# Mutating a minibinder against a secreted protein from Mycobacteriaceae

The target is a secreted protein from Mycobacteriaceae, or possibly one domain of it.

Target sequence: MRIAIVTLVMWLGLTAAPPATADPGPTPMDPSSAEGAAVLAPAVADAAAQLGKPIRLDVRSLKAADGWAFLWSAMQEPDGSPVDYTGTPFAEAAANGVLSKKYVALLHQDDQGWSLVDKRVGPSDIAWAGWSAHYGAPAAIFDIPVY

Starting binder sequence: LKKALKYLLRVLITGSGPLSRREVIRRIRVVLNRMRREDPDADEIVDAVRRLLRNGESRSEIERVIKKV

The two are predicted to dock like this:
Amino acid sequence: MRIAIVTLVMWLGLTAAPPATADPGPTPMDPSSAEGAAVLAPAVADAAAQLGKPIRLDVRSLKAADGWAFLWSAMQEPDGSPVDYTGTPFAEAAANGVLSKKYVALLHQDDQGWSLVDKRVGPSDIAWAGWSAHYGAPAAIFDIPVY
Amino acid sequence: LKKALKYLLRVLITGSGPLSRREVIRRIRVVLNRMRREDPDADEIVDAVRRLLRNGESRSEIERVIKKV
Repeated sequence: MRIAIVTLVMWLGLTAAPPATADPGPTPMDPSSAEGAAVLAPAVADAAAQLGKPIRLDVRSLKAADGWAFLWSAMQEPDGSPVDYTGTPFAEAAANGVLSKKYVALLHQDDQGWSLVDKRVGPSDIAWAGWSAHYGAPAAIFDIPVY
Repeated sequence: LKKALKYLLRVLITGSGPLSRREVIRRIRVVLNRMRREDPDADEIVDAVRRLLRNGESRSEIERVIKKV
């Protein structure tokens, strides 16, 4: 009366599970690194050109994956004070309360370096919400702290 | 908020300024959401503008709605 032992053993021979692919989150990019500076340069130039004056970007998030980078920043005057829209093409919009002081950009790396793909001056919400689907950029680079 | 809405609707007509038409419409939706939360008397205006955006954005329809704001 000891015959039922054989039926159970062969189904516990687990096949090797496929390795769990821990999805590496997007790598935060150090804005002060050589690559971070190369990503930021087109963005700083664009912000300054759009406002018609020198602009600093206070980087709040810079995340990269698969040759894409997303920049979330606050615009500053060269002295570090919050950007002043007075005298810029955005002055009327700002006076009517429709702009934040943020700047966001999407950048892509190819064999010629980092280039600006899209941007928004003064977004009041998640203006980049459609960028992953539209450009085919990894969704994870847009996962920023809003707190 | 009514000031911001009037401005954005005017830009929708003129097409002037640094914001694209798509961005102007998106910012109108942001303003409408804030108005609904913060101004209990704004519901009729918010509904009128939302119908305008859903049905079309002809100049005359926009001007009519601006007068309501």

All structures here are computed rather than measured, so read every effect on binding as a prediction.

Candidate 1. Arg26Glu reverses a charge on binder helix 2, where the arginine only grazes target Asp125, Ile126 and Ala127. The prediction is enhanced binding. Glu26 forms a salt bridge with target Arg120, while binder Glu23 gives up its own bridge and rests against that arginine. An acid probably suits this spot better than another positive charge. This design becomes the template, the best so far, on which mutations are made and judged.

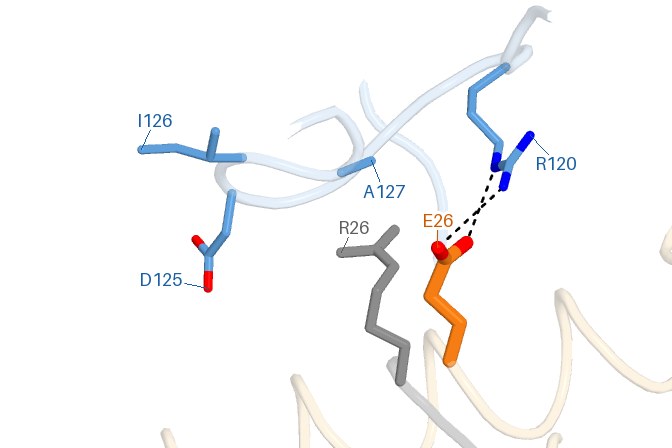
Arg26Glu, with the old side chain gray, the new one orange, and target Arg120, Asp125, Ile126 and Ala127 blue. In every panel, a dashed line is a polar contact in that particular model; the text follows the consensus of the predictions, so the two can differ.

Candidate 2. Tyr7Ile/Glu26Ile replaces the acid that pairs with target Arg120 and a helix 1 tyrosine that lies against target Glu92, Ala93, Asn96 and Val98, hydrogen-bonding to the Ala93 backbone. The pair is predicted to weaken binding greatly. No reliable bound arrangement emerges, perhaps because both helices lose an anchor at once.

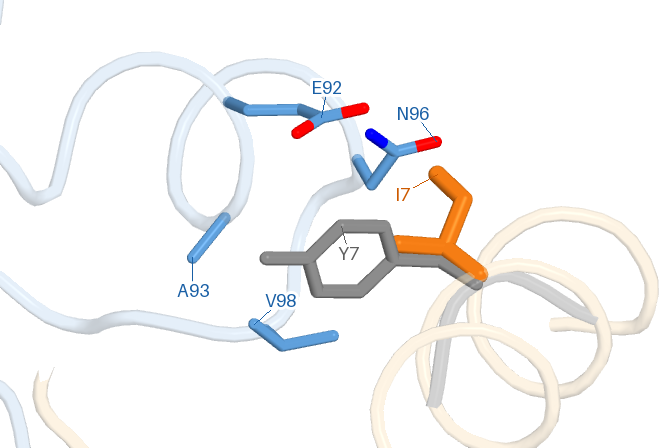
Tyr7Ile laid onto the template's pose, beside target Glu92, Ala93, Asn96 and Val98.

Candidate 3. Glu23Tyr changes the helix 2 residue resting against target Arg120. The computed consequence for complex formation is essentially no difference, and the template stays. Tyr23 keeps that contact and hydrogen-bonds to the backbone of target Val121 and Gly122, but binder Arg27 loses its bonds to the same residues. The exchange seems to cancel out.

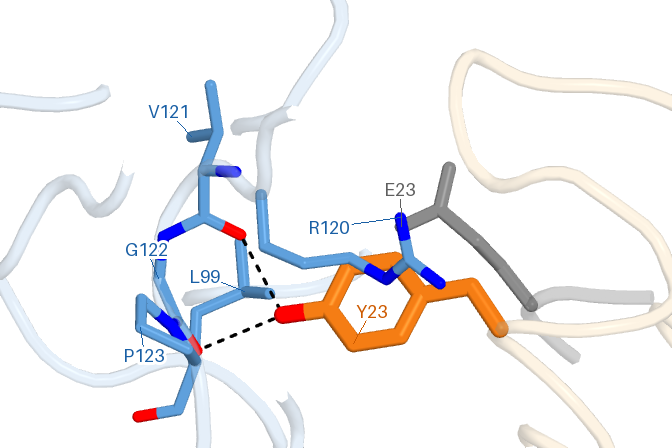
Glu23Tyr near target Arg120, Val121 and Gly122.

Candidate 4. Glu23Tyr/Glu26Tyr replaces both helix 2 acids that meet target Arg120. The predicted call is sharply reduced binding. The binder cannot be placed with confidence. Since Glu23Tyr alone is tolerated, the likely cause is losing the Glu26 salt bridge or crowding two rings together.

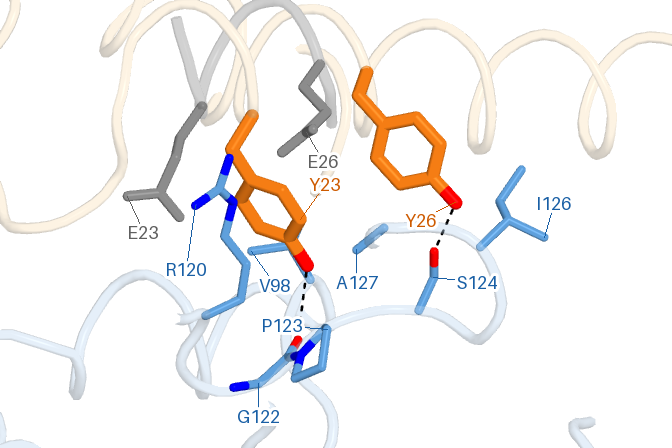
Glu23Tyr/Glu26Tyr near target Arg120, Gly122, Ser124 and Ile126.

Candidate 5. Arg27Tyr/Arg29Tyr changes two helix 2 arginines. Arg27 hydrogen-bonds to the backbone of target Val98, Val121 and Gly122, while Arg29 has no lasting target contact. The pair is predicted to strengthen binding greatly and joins Glu26 in the template. Tyr27 packs against target Val98, Leu99 and Ser124 and hydrogen-bonds to Arg120 and the Gly122 backbone. Binder Glu23 regains its salt bridge, and Glu26 adds contacts with target Ser124 and Ile126. Tyr27 plausibly fits because its ring covers nonpolar surface while its hydroxyl can bond to polar groups. Tyr29 stays off the interface, though its contribution is not isolated.

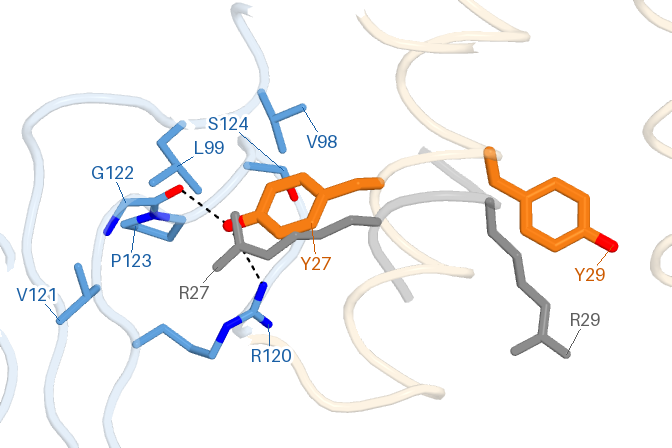
Arg27Tyr/Arg29Tyr with target Val98, Leu99, Arg120, Gly122 and Ser124.

Candidate 6. Leu19Phe enlarges a binder loop residue that just brushes target Phe90 and Ala93. The modeled consequence for the complex is a large loss. Phe19 presses against both residues and target Leu99, but binder Tyr7 loses its backbone hydrogen bond and Glu26 its contacts with target Ser124 and Ile126. The ring may act as a wedge, gaining local contact at the expense of the overall fit.

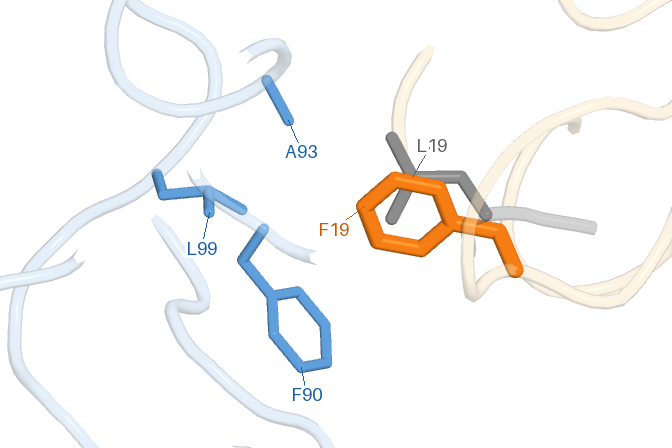
Leu19Phe beside target Phe90, Ala93 and Leu99.

Candidate 7. Tyr27Arg/Asn33Arg replaces the ring lying against target Val98, Leu99 and Ser124, along with a helix 2 asparagine that has no steady target partner. The prediction is reduced binding. Arg27 resumes its original backbone bonds, Arg33 skims target Ile126, and binder Glu26 loses target Ser124 and Ile126. The missing ring is a plausible cause, although both mutations may matter.

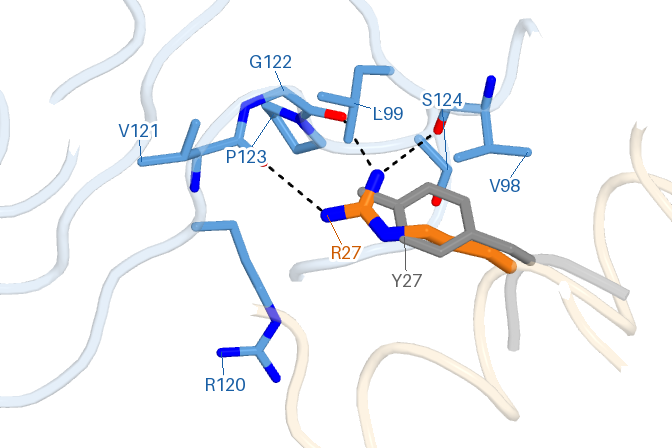
Tyr27Arg with target Val98, Leu99, Arg120 and Ser124.

Candidate 8. Lys6Leu alters a helix 1 position with no persistent target contact. It is predicted to leave binding about unchanged and is not kept. Leucine also stays clear of the target, which probably explains the indifference.

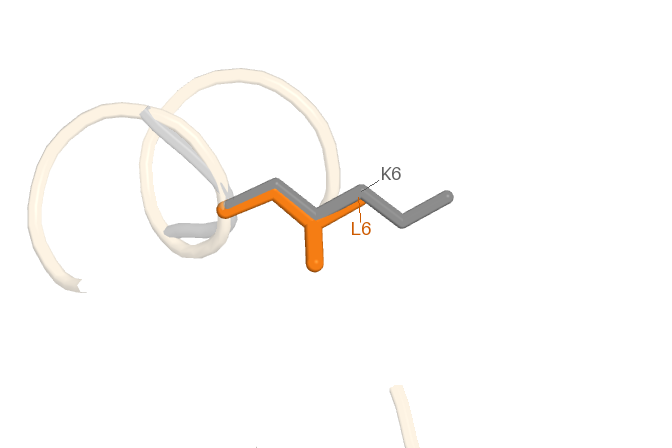
Lys6Leu, with no target residue close enough to draw.

Candidate 9. Asn33Arg/Glu44Arg changes residues on helices 2 and 3, neither steadily touching the target. For complex formation, the computed result is a large loss. Arg33 forms a salt bridge with target Asp125, but binder Tyr27 loses its bond to target Arg120, and Glu26 its hold on target Ser124 and Ile126. The new pairing may draw helix 2 away from better contacts.

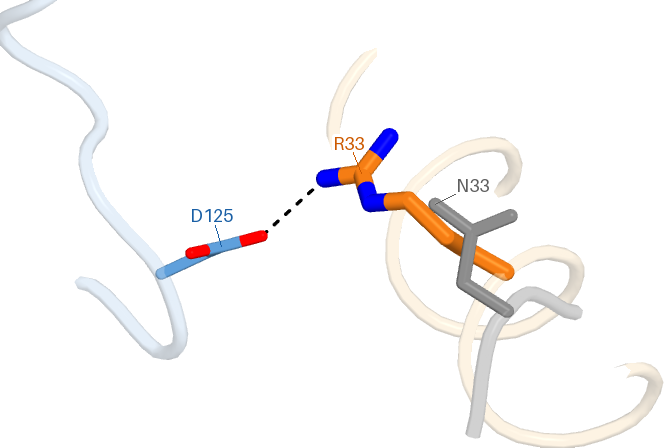
Asn33Arg beside target Asp125.

Candidate 10. Pro18Trp/Glu23Gln replaces the loop proline seated on target Pro89 and Phe90 and neutralizes an acid paired with target Arg120. The predicted call is much weaker binding. No dependable pose is found. Extra bulk in the loop, the missing charge, or both could be responsible.

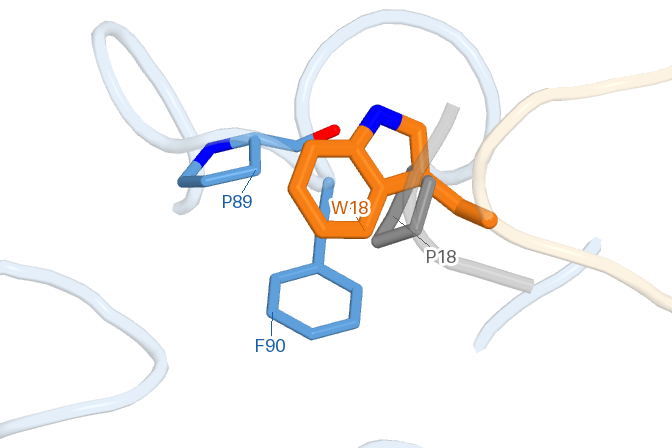
Pro18Trp beside target Pro89 and Phe90.

Candidate 11. Lys2Arg/Tyr27Arg combines a conservative helix 1 change off the interface with replacement of the tyrosine bonded to target Arg120 and Gly122. The pair is predicted to weaken binding. Arg27 again bonds to the target backbone, and binder Glu26 again loses target Ser124 and Ile126. Arg2 finds no partner, which points toward position 27.

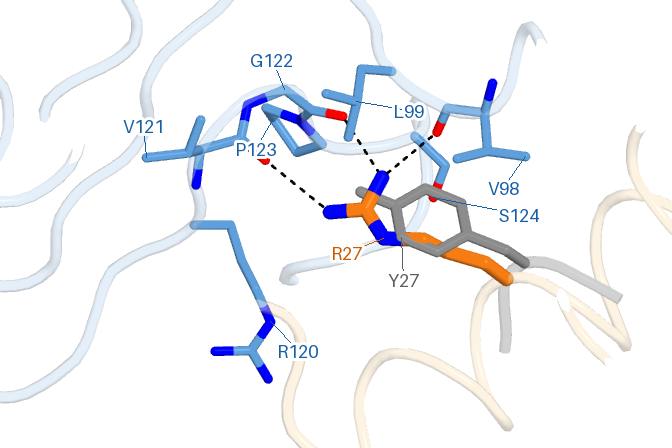
Tyr27Arg with target Val98, Arg120, Val121 and Gly122.

Candidate 12. Leu19Phe/Val30Ala changes the loop leucine near target Phe90 and Ala93 and a helix 2 valine resting on target Ser124 and Ile126. The expected consequence for the complex is a large loss. The binder shifts, with Phe19 against target Phe90, Ala93 and Leu99, and Ala30 against target Asp125. Binder Tyr7 and Glu26 lose the same contacts as with Leu19Phe alone, so that mutation could suffice to explain the result.

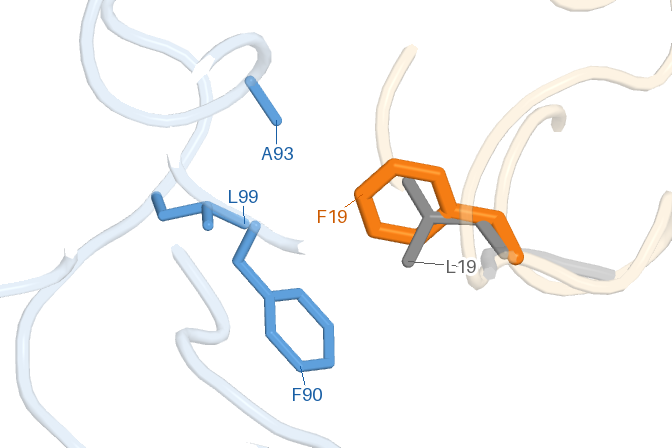
Leu19Phe near target Phe90, Ala93 and Leu99, with the old binder laid onto the new pose.

Candidate 13. Val30Ala/Asp43Ala trims the same valine and removes a helix 3 acid with no stable target contact. The prediction is greatly reduced binding. Ala30 meets target Asp125 instead of Ser124 and Ile126, which binder Glu26 also loses. Binder Tyr27 trades its bond to target Arg120 for one to the Val121 backbone. Valine's bulk may help seat the helix, though an effect of Asp43Ala cannot be excluded.

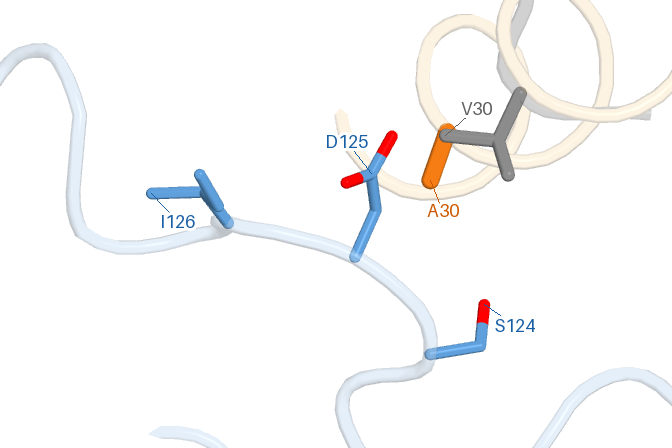
Val30Ala beside target Ser124, Asp125 and Ile126.

Candidate 14. Glu26Asp shortens the acid that bridges to target Arg120, hydrogen-bonds to Ser124 and touches Ile126 and Ala127. It is predicted to weaken binding severely. Asp26 keeps only the salt bridge, and binder Tyr27 loses its bond to target Arg120. With charge unchanged, reach appears to be what is missing.

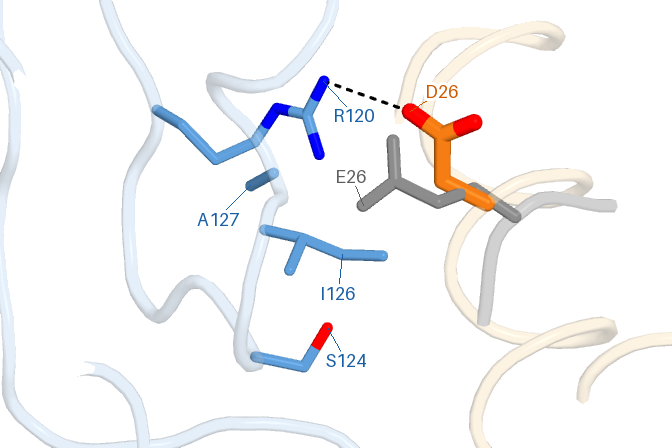
Glu26Asp with target Arg120, Ser124, Ile126 and Ala127.

Candidate 15. Tyr27Arg/Lys67Arg replaces the ring covering target Val98 and Leu99 and a helix 4 lysine outside the interface. The computed effect on complex formation is a loss. Arg27 makes its usual backbone bonds, Arg67 finds no partner, and binder Arg22 gains a salt bridge to target Asp118. However, binder Tyr7, Glu23 and Glu26 each lose a polar interaction. Every candidate restoring Arg27 fares worse, suggesting that the tyrosine matters.

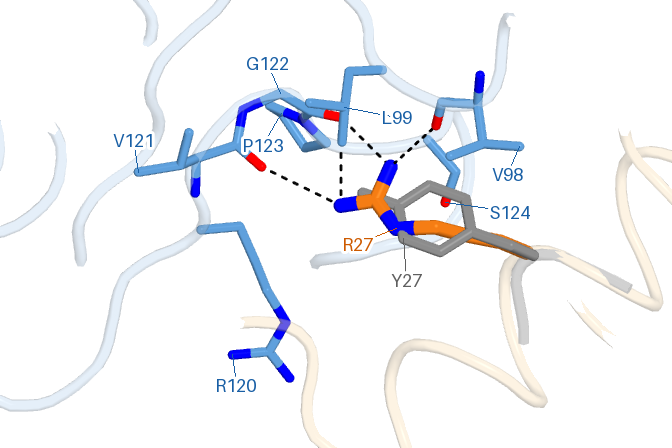
Tyr27Arg near target Val98, Leu99, Arg120 and Gly122.

Candidate 16. Lys3Trp/Ala4Asp alters helix 1, where Lys3 hydrogen-bonds to the target Ala95 backbone and leans on Asn96, and Ala4 lightly touches target Asn96 and Val98. The predicted call is far weaker binding. The binder's placement becomes uncertain. Tryptophan may be too bulky, or aspartate ill suited beside the target's nonpolar Val98.

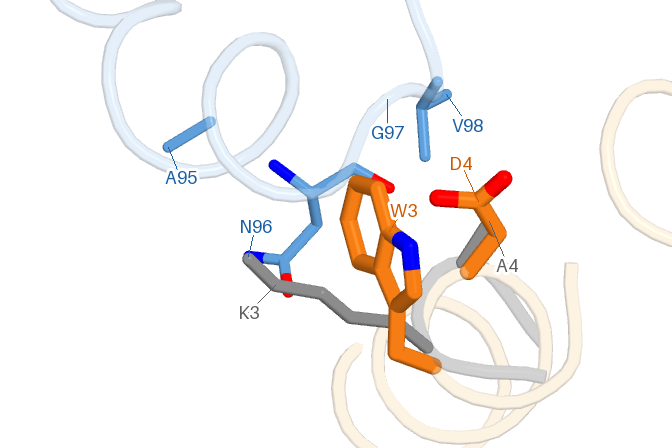
Lys3Trp/Ala4Asp laid onto the template's pose, beside target Ala95, Asn96, Gly97 and Val98.

Candidate 17. Asn33Arg, now alone, replaces the helix 2 asparagine that has no regular target partner. It is predicted to weaken binding greatly. Arg33 gains a salt bridge with target Asp125 and nothing is visibly lost, so the contacts do not explain the result, or why the drop is milder alongside Tyr27Arg.

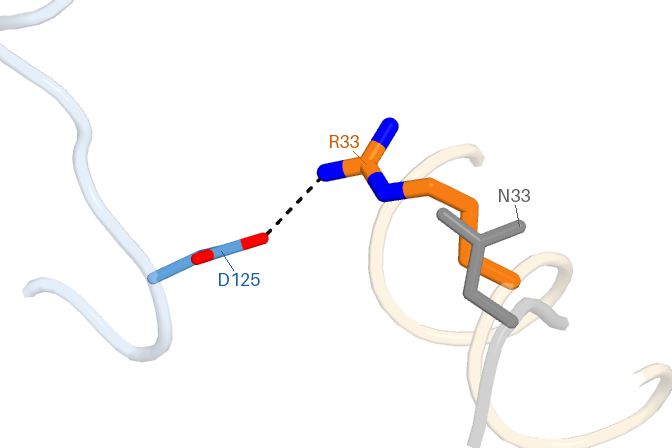
Asn33Arg with target Asp125.

Candidate 18. Glu23Asp shortens a helix 2 acid that both lies against and pairs with target Arg120. The modeled consequence for the complex is a large loss. Asp23 keeps both interactions, but binder Glu26 loses target Ile126, and binder Tyr27 its bond to target Arg120. Holding the bridge with a shorter side chain may distort the surrounding network.

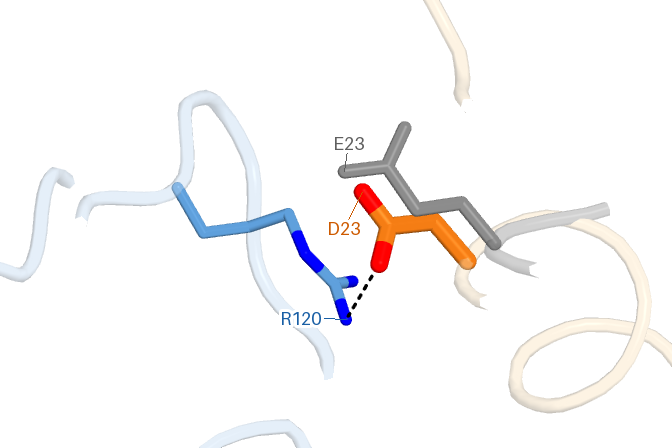
Glu23Asp beside target Arg120.

The best design overall is candidate 5, carrying Arg26Glu/Arg27Tyr/Arg29Tyr. It is predicted to bind far better than the starting design, with a confidently modeled interface.

Final binder sequence: LKKALKYLLRVLITGSGPLSRREVIEYIYVVLNRMRREDPDADEIVDAVRRLLRNGESRSEIERVIKKV

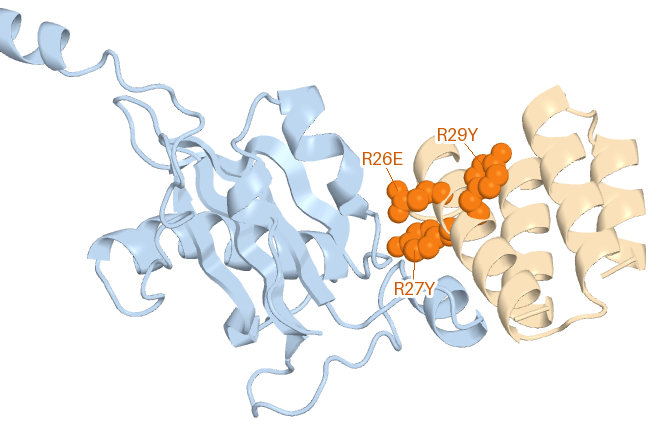
The final complex, with the target pale blue, the binder pale orange, and the Arg26Glu/Arg27Tyr/Arg29Tyr side chains as orange spheres.

The predictions favor a binder whose helix 2 surrounds target Arg120, using glutamates at 23 and 26 and a tyrosine at 27 that also covers target Val98 and Leu99. Valine at binder position 30 supplies nonpolar bulk against target Ser124 and Ile126. Binder Lys3, Tyr7, Leu8 and Pro18 complete the interface along the target stretch from Pro89 to Val98. These supporting residues seem worth keeping, although Leu8 is untested and the others are mutated only alongside a second position.

The predictions disfavor shortening either glutamate, returning to arginine at 27, enlarging position 19 to phenylalanine, and placing arginine at 33. An added contact or salt bridge does not by itself improve predicted binding. What this target appears to reward is side chains of the length and charge that let the whole network around its Arg120 form together.